# Shaping a Minibinder for a PaaI Family Thioesterase

A helix-borne phenylalanine is the only aromatic residue at this site on the target, a PaaI family thioesterase from Emcibacter. Every structure and binding outcome here is computed, not measured.

Target sequence: MSLDLKQILPYVMHANKIGIEILGTEGTAVLSRLNYSDAISVGKGKGIIANGAVSTLLDTALGMAVFQKVGELRGMATLDLRVDFLRASTPFSPINARSECIRLTREVAFVQGEAWCEDPAQPVARASAAFSISDQNVGSMG

Starting binder: SSDIYVYVDEDGNQYVVSPKDDDPNTYILRFIDKDGKQFGWMYIKNFDPDKVIMPDSMKVYKLKQ

Folding the sequences together gives this model.
């Protein structure tokens, strides 16, 4: 199995820049968190994380769920992403996410995830996506 | 192998691969920023250090256990 750091690093570094952490896995699911900062909030003083940042959290979480499911880091591209924004985040609170690949074929991974502050039964947002999976080996190191 | 592999990019961020204690086929890939803060991790399977694809600017170091 090859480990392709060229494929994963843009996701990870972009996510880290806005405060996203990948907290590990729970079975086949990936746990992640978007830390609060004023830079990603709407309206100074309200403490509510902007929907754009929530979308970035979920896109990152869903992509990591594909990597986790495949077990190798092949080229991927988002084919479709749908995010349902269900409620505002708790003021000044981080947002947690859980994502999971629910179906993997040779060419497509189907993933879903949810984001919440304190109570996972009260999600801030819900997302589903399909990713294309490259069958290409991006090259051996040796 | 029980060795730990550390990949360092040109900005000083580190990507650390170490074996998982209770599963010989599973490795842990950790993401560490240039200031030494771990900001993520994931499992990878059947890691082979001879088959890693990385940018030309990235350095790799092997830490013996």
């Amino acid at each position: 199995m090859s480990l392709d750091l060229k494929q994963i690093l843009p996701y990870v570094m972009h996510a880290n820049k806005i405060g996203i952490e990948i907290l590990g896995t729970e079975g086949t699911a990936v746990l992640s968190r978007l830390n609060y900062s004023d830079a990603i909030s709407v309206g100074k003083g309200k403490g509510i994380i902007a929907n754009g940042a929530v979308s970035t959290l979920l896109d990152t979480a869903l992509g990591m769920a594909v990597f986790q499911k495949v077990g190798e880091l092949r080229g991927m591209a988002t084919l479709d992403l749908r995010v349902d924004f269900l409620r505002a985040s708790t003021p000044f609170s981080p947002i947690n996410a859980r994502s999971e690949c629910i179906r993997l074929t040779r060419e497509v991974a189907f993933v879903q995830g949810e984001a919440w502050c304190e109570d996972p039964a009260q999600p801030v947002a819900r997302a589903s996506a399909a990713f294309s999976i490259s069958d290409q080996n991006v090259g051996s190191m040796g | 192998s029980s060795d730990i592999y550390v990949y360092v990019d040109e900005d000083g961020n580190q990507y650390v691969v170490s074996p998982k204690d209770d599963d010989p086929n599973t490795y842990i890939l950790r993401f560490i920023d240039k200031d030494g803060k771990q900001f993520g991790w994931m499992y990878i399977k059947n890691f082979d250090p001879d088959k890693v694809i990385m940018p030309d600017s990235m350095k790799v170091y092997k830490l013996k256990q």

The 65-residue binder initially pairs its fourth strand with target I22 and a later loop with target L3 and L5. Each step makes replacements in the binder and is compared with the parent sequence, the best design so far.

## Step 1: Y15R and M42V

Y15R and M42V are predicted to make the binder far less sticky. In the parent, strand residues Y15 and M42 touch target L9 and F67, respectively. The variant cannot be placed reliably, perhaps because a charge and a shorter side chain suit these nonpolar partners poorly.

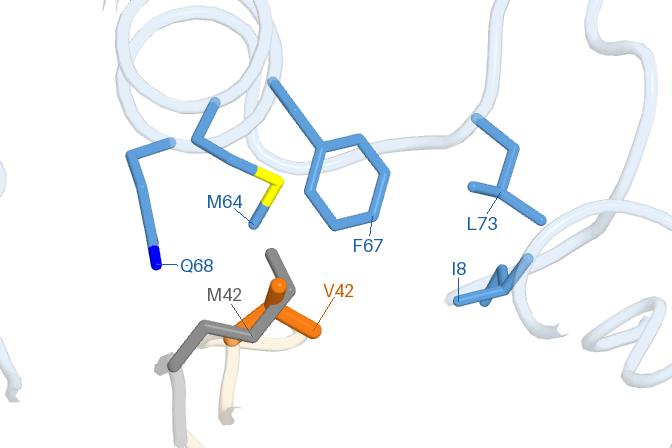
M42V near target M64 and F67, with the old side chain gray, the new one orange and target residues blue. Each close-up shows one of several predicted models, with close polar atoms joined by dashes; the discussion ignores those that don't recur across predictions.

## Step 2: W41L and K45F

With W41L and K45F in place, the binder roughly matches the parent in predicted binding and is not adopted. On the fourth strand, L41 retains backbone pairing with target I22 but loses tryptophan's contacts with target L23. Position 45 only grazes the target either way. The indole therefore seems dispensable here.

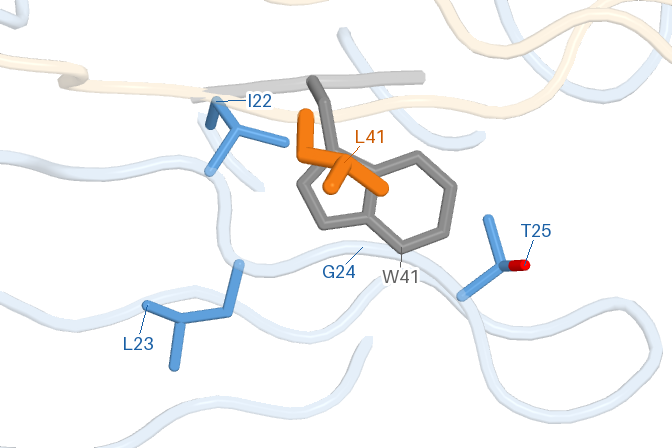
W41L beside target I22, L23, G24 and T25.

## Step 3: Q38N and F39R

If Q38N and F39R go ahead, the parent is expected to remain much the better binder. Loop residue Q38 only brushes target E21, whereas F39 lies against target V12 and N16. No dependable pose emerges, and exchanging that ring for a charge is the likelier cause.

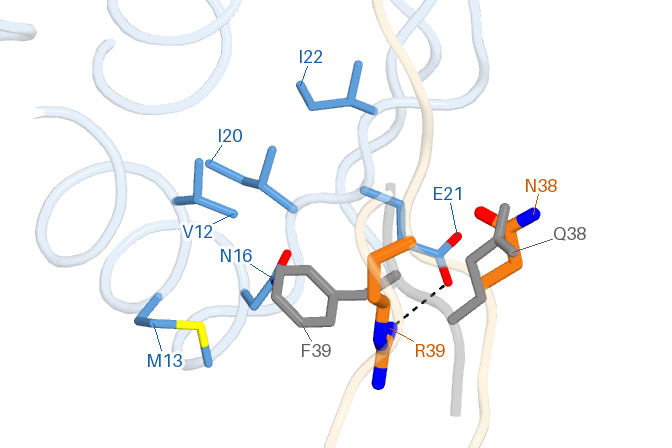
F39R and Q38N near target V12, N16 and E21.

## Step 4: K37E and D50I

For K37E and D50I, the predicted effect on binding is unfavorable. Both sit in loops: K37 skims target E21, and D50 has no lasting partner. The variant's placement is uncertain, so repulsion between the glutamates is only a conjecture.

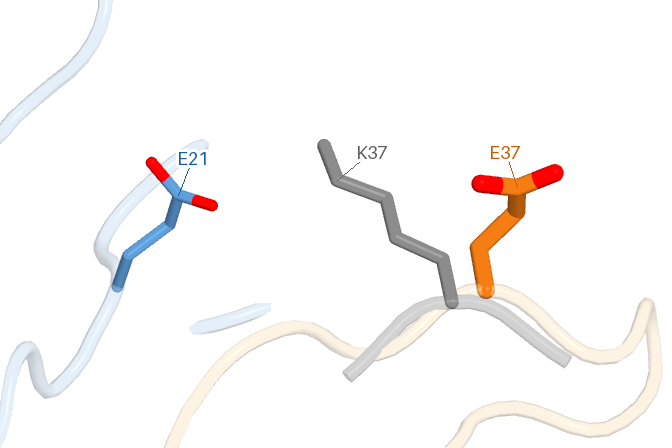
K37E near target E21.

## Step 5: M42L and K45D

M42L and K45D make the modelled binder stickier, and this becomes the parent sequence. Where M42 touched target F67, L42 reaches target I22, V30 and M64, while binder L29 takes over F67. D45 stays peripheral. Branched leucine plausibly fits this hydrophobic pocket better, although the replacements are not tested separately.

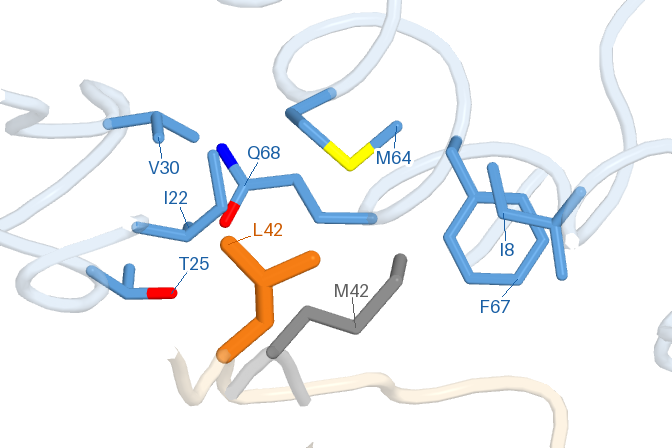
M42L among target I22, V30, M64 and F67.

## Step 6: F39N and K51Q

Carrying F39N and K51Q, the binder is predicted to fall far short of the parent. N39 still touches target N16 but gives up V12, M13 and backbone pairing with I22. In the loop, Q51 keeps only a backbone hydrogen bond to target S2. Losing the ring may loosen the strand, since binder W41 also unpairs from target I22.

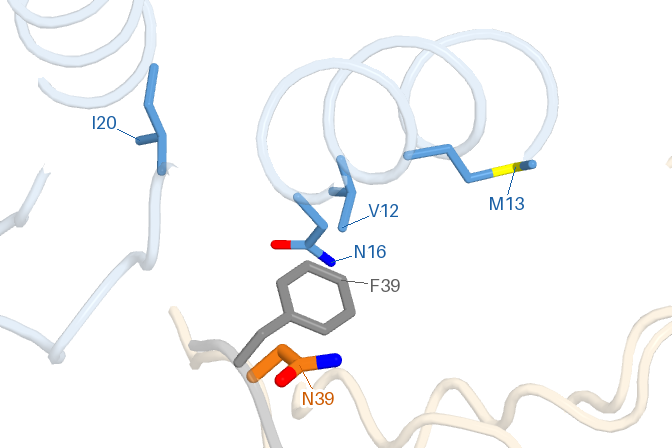
F39N beside target V12, M13 and N16.

## Step 7: L42K and M58L

Should L42K and M58L be made, the parent keeps a wide predicted lead. Loop residue M58 rests on target L5 and L9, and L42 occupies the pocket. The variant has no trustworthy pose; burying lysine's charge would probably be costly.

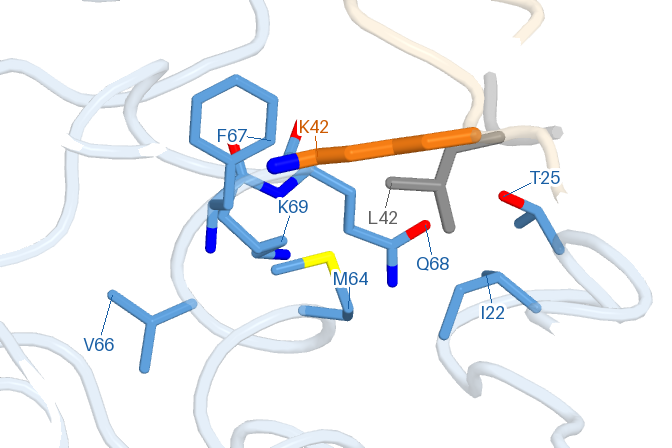
L42K, laid onto the parent's pose, near target I22, M64 and F67.

## Step 8: D33G and I53Y

The computed verdict on D33G and I53Y is strongly unfavorable. G33 loses a faint loop contact with target N16. Y53 still pairs with target L3 and L5 and reaches R74, but loses the backbone bond to K6. The ring may sit awkwardly, or glycine may slacken its own loop.

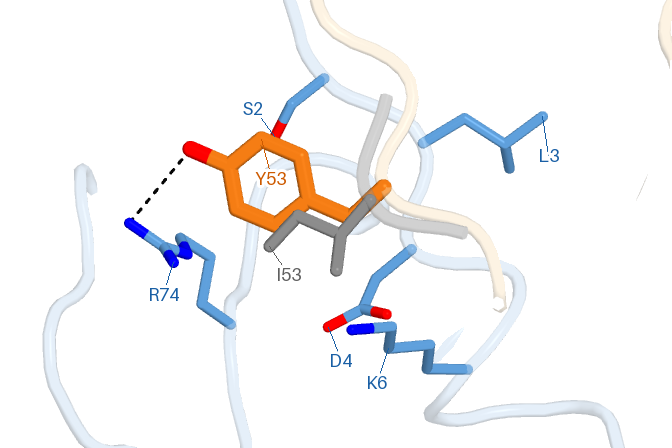
I53Y near target L3, D4, K6 and R74.

## Step 9: Y15L and K51L

Y15L and K51L render the binder far stickier in the prediction, and both are carried forward. On the second strand, Y15 touched target L9 and M13, whereas L15 touches L5 and L9. L51 keeps lysine's contacts with target S2, and binder F31 gains target I8 and M64. Smaller leucine at 15 may let the sheet settle closer, but credit belongs to the pair.

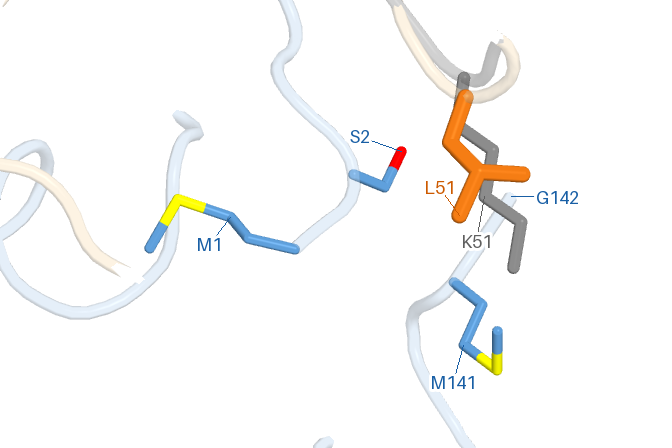
K51L beside target M1 and S2.

## Step 10: L42A and F47M

With L42A and F47M, the binder is expected to underperform the parent badly. Alanine is presumably too short to fill the pocket, and methionine replaces a loop ring resting on target L3. No reliable pose is available to check either idea.

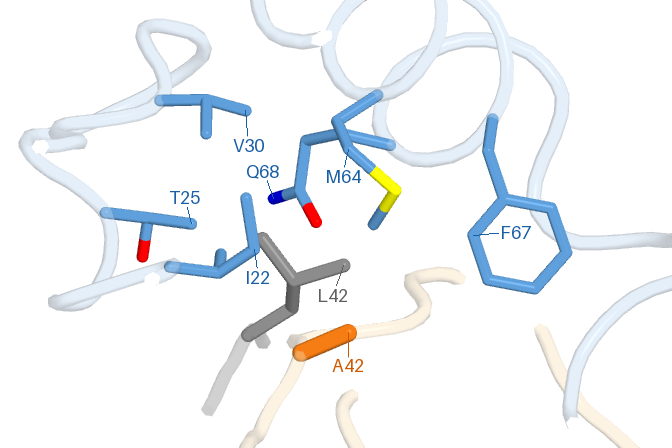
L42A near target I22, V30 and M64.

## Step 11: D9F and I44Y

If D9F and I44Y are introduced, the parent should bind far better, according to the model. F9, like D9, touches target L9. On the fourth strand, Y44 trades target M1 for F67 and G71, hydrogen-bonding to the latter's backbone. Meanwhile binder L15 loses target L9 and binder F31 loses target M64, suggesting that added bulk disturbs existing packing.

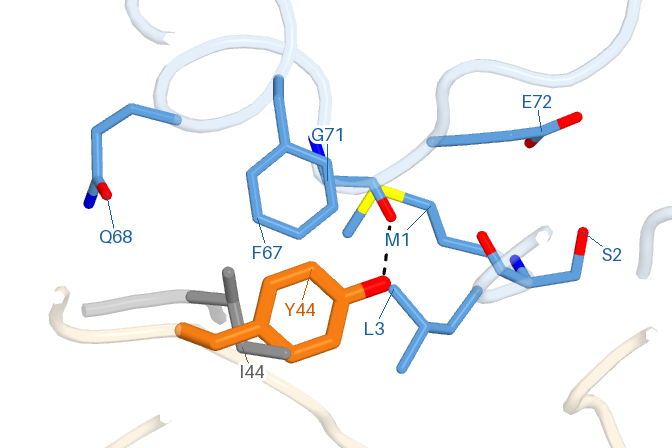
I44Y among target M1, L3, F67 and G71.

## Step 12: N13F and F39Y

N13F and F39Y receive a strongly unfavorable binding prediction. On the second strand, F13 shifts from target L9 toward N16, keeping M13. Y39 hydrogen-bonds to the backbone of target V12 but loses M13. The new bond apparently cannot offset the rearranged packing.

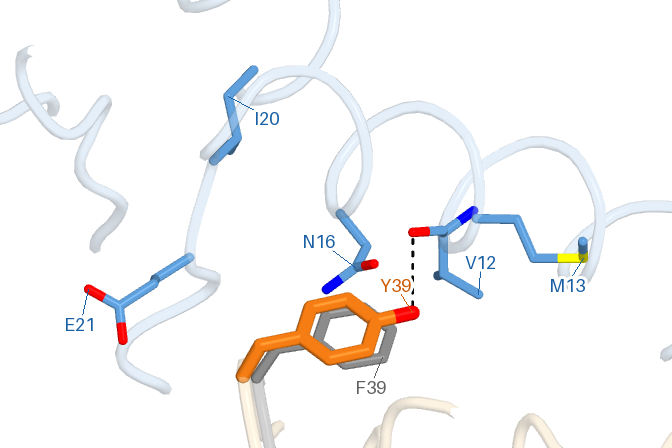
F39Y near target V12, M13 and N16.

## Step 13: L15N and F39Y

In the model, L15N and F39Y leave the binder less sticky. N15 keeps target L9 but loses L5, and Y39 again loses target M13. Both add polarity against a greasy surface, which may explain the decline.

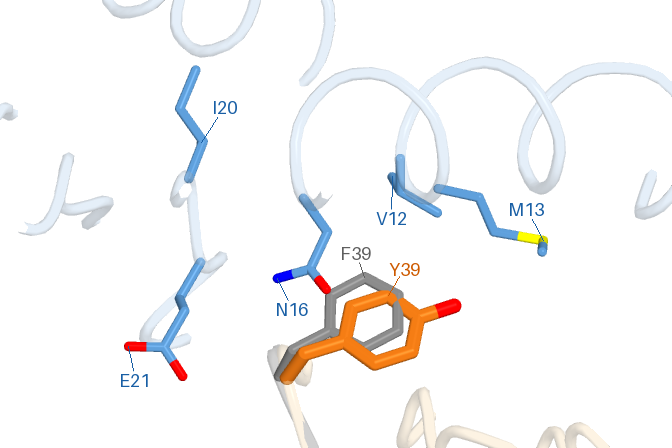
F39Y beside target V12, M13 and I20.

## Step 14: N25D and L42F

With N25D and L42F installed, predicted binding trails the parent's. Loop position 25 makes no steady contact before or after. F42 keeps target M64 but exchanges I22 and V30 for F67 and Q68, as though too large for leucine's pocket.

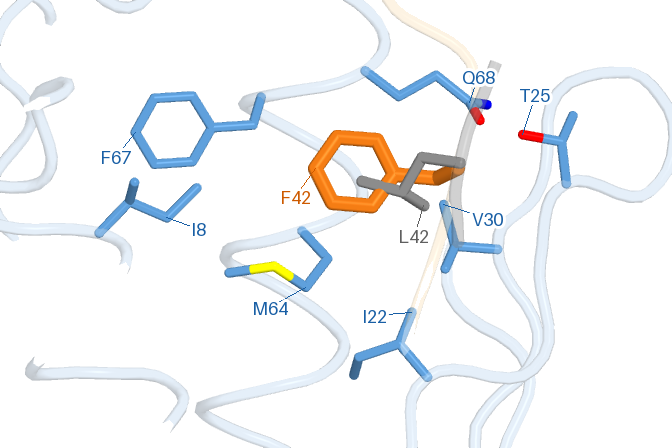
L42F among target I22, V30, M64, F67 and Q68.

## Step 15: Y43F and I53L

If Y43F and I53L go ahead, the parent remains the better predicted binder. F43 preserves tyrosine's contacts with target T25. L53, however, loses backbone pairing with target L3 and L5 and merely grazes K6. Isoleucine's beta branch may help hold this loop extended.

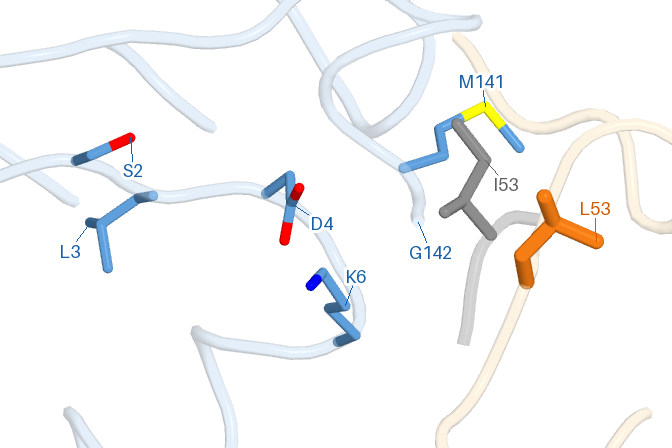
I53L near target L3, D4 and K6.

## Step 16: F31I and L42Y

For F31I and L42Y, the computed call is heavily unfavorable. In the parent, third-strand F31 covers target I8, V12 and M64. Shrinking it while putting a large polar ring at 42 plausibly spoils the hydrophobic core, though the pose is too uncertain to tell.

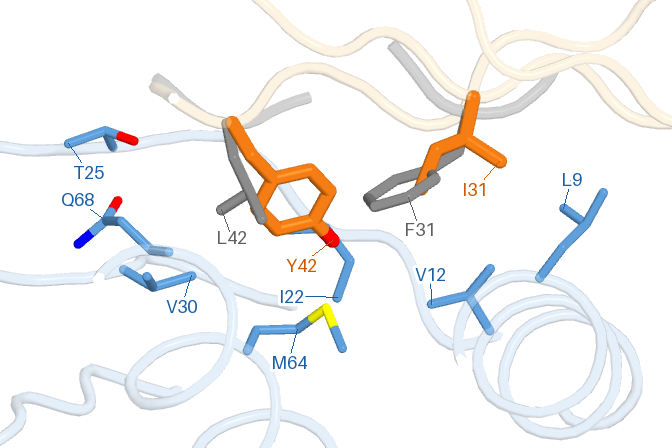
L42Y and F31I, laid onto the parent's pose, near target V12, I22, V30 and M64.

## Step 17: L29R and F39Y

L29R and F39Y are predicted to reduce stickiness sharply. The variant has no convincing pose. Earlier Y39 variants could still be placed, so suspicion falls on arginine replacing the third-strand leucine that touches target F67.

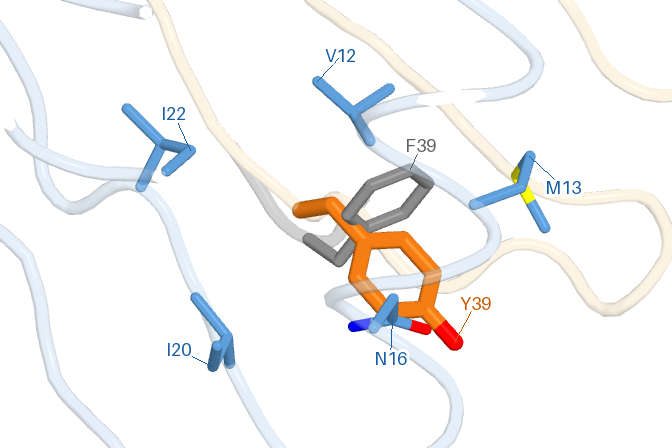
F39Y, laid onto the parent's pose, near target V12, M13 and N16.

## Step 18: Y7F and I53L

With Y7F and I53L in place, the modelled binder falls far behind the parent. First-strand F7 still touches target L5. L53 retains its backbone pairing this time but loses target D4, while binder N46 and L51 lose backbone bonds to target M1 and S2. Both L53 variants thus loosen contact with the target's N-terminus, though this hardly explains the size of the drop.

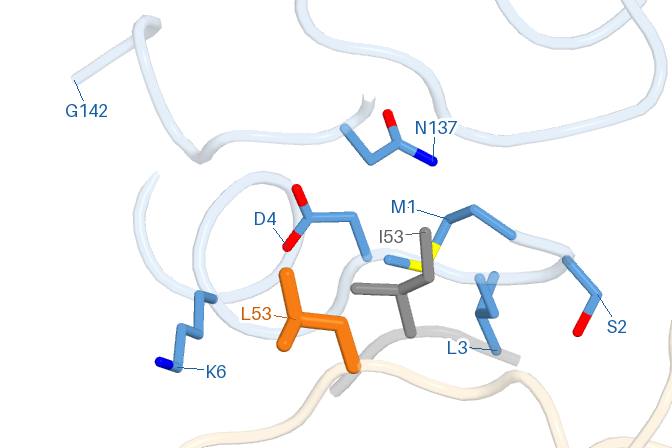
I53L beside target S2, L3, D4 and K6.

## What the target wants

The best design comes from step 9. It carries Y15L, M42L, K45D and K51L, and is predicted to bind far better than the start, with a confidently modelled interface.

Final binder: SSDIYVYVDEDGNQLVVSPKDDDPNTYILRFIDKDGKQFGWLYIDNFDPDLVIMPDSMKVYKLKQ

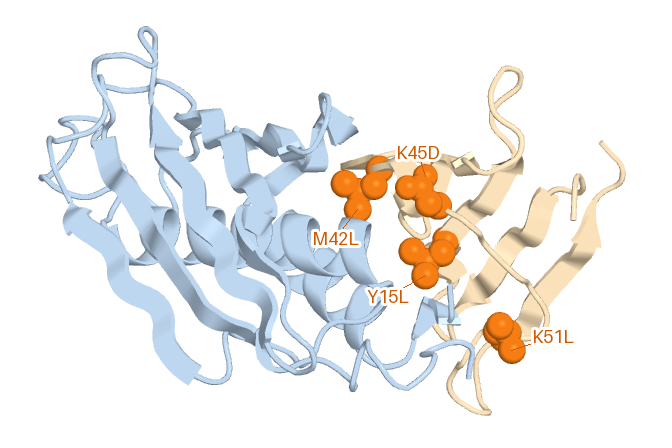
The final complex, target pale blue and binder pale orange, with side chains that differ from the start as orange spheres.

The predictions favor hydrophobic packing framed by backbone pairing, with binder F39 and W41 against target I22, and binder I53 against target L3 and L5. They favor leucine at 42 for the target's I22, V30 and M64 pocket, leucine at 15 for target L5 and L9, and leucine at 29 for target F67. Phenylalanine suits 31 and 39 over the target's V12 helix, and isoleucine suits 44 and 53 along its N-terminus. Leucine at 51 accompanies the largest gain, while 41 and 45 appear more tolerant.

Because replacements come in pairs, these preferences are inferences. The predictions argue against charged or polar groups at 15, 29, 39 and 42, a small or aromatic side chain at 42, and added rings that gain contacts at the expense of existing packing.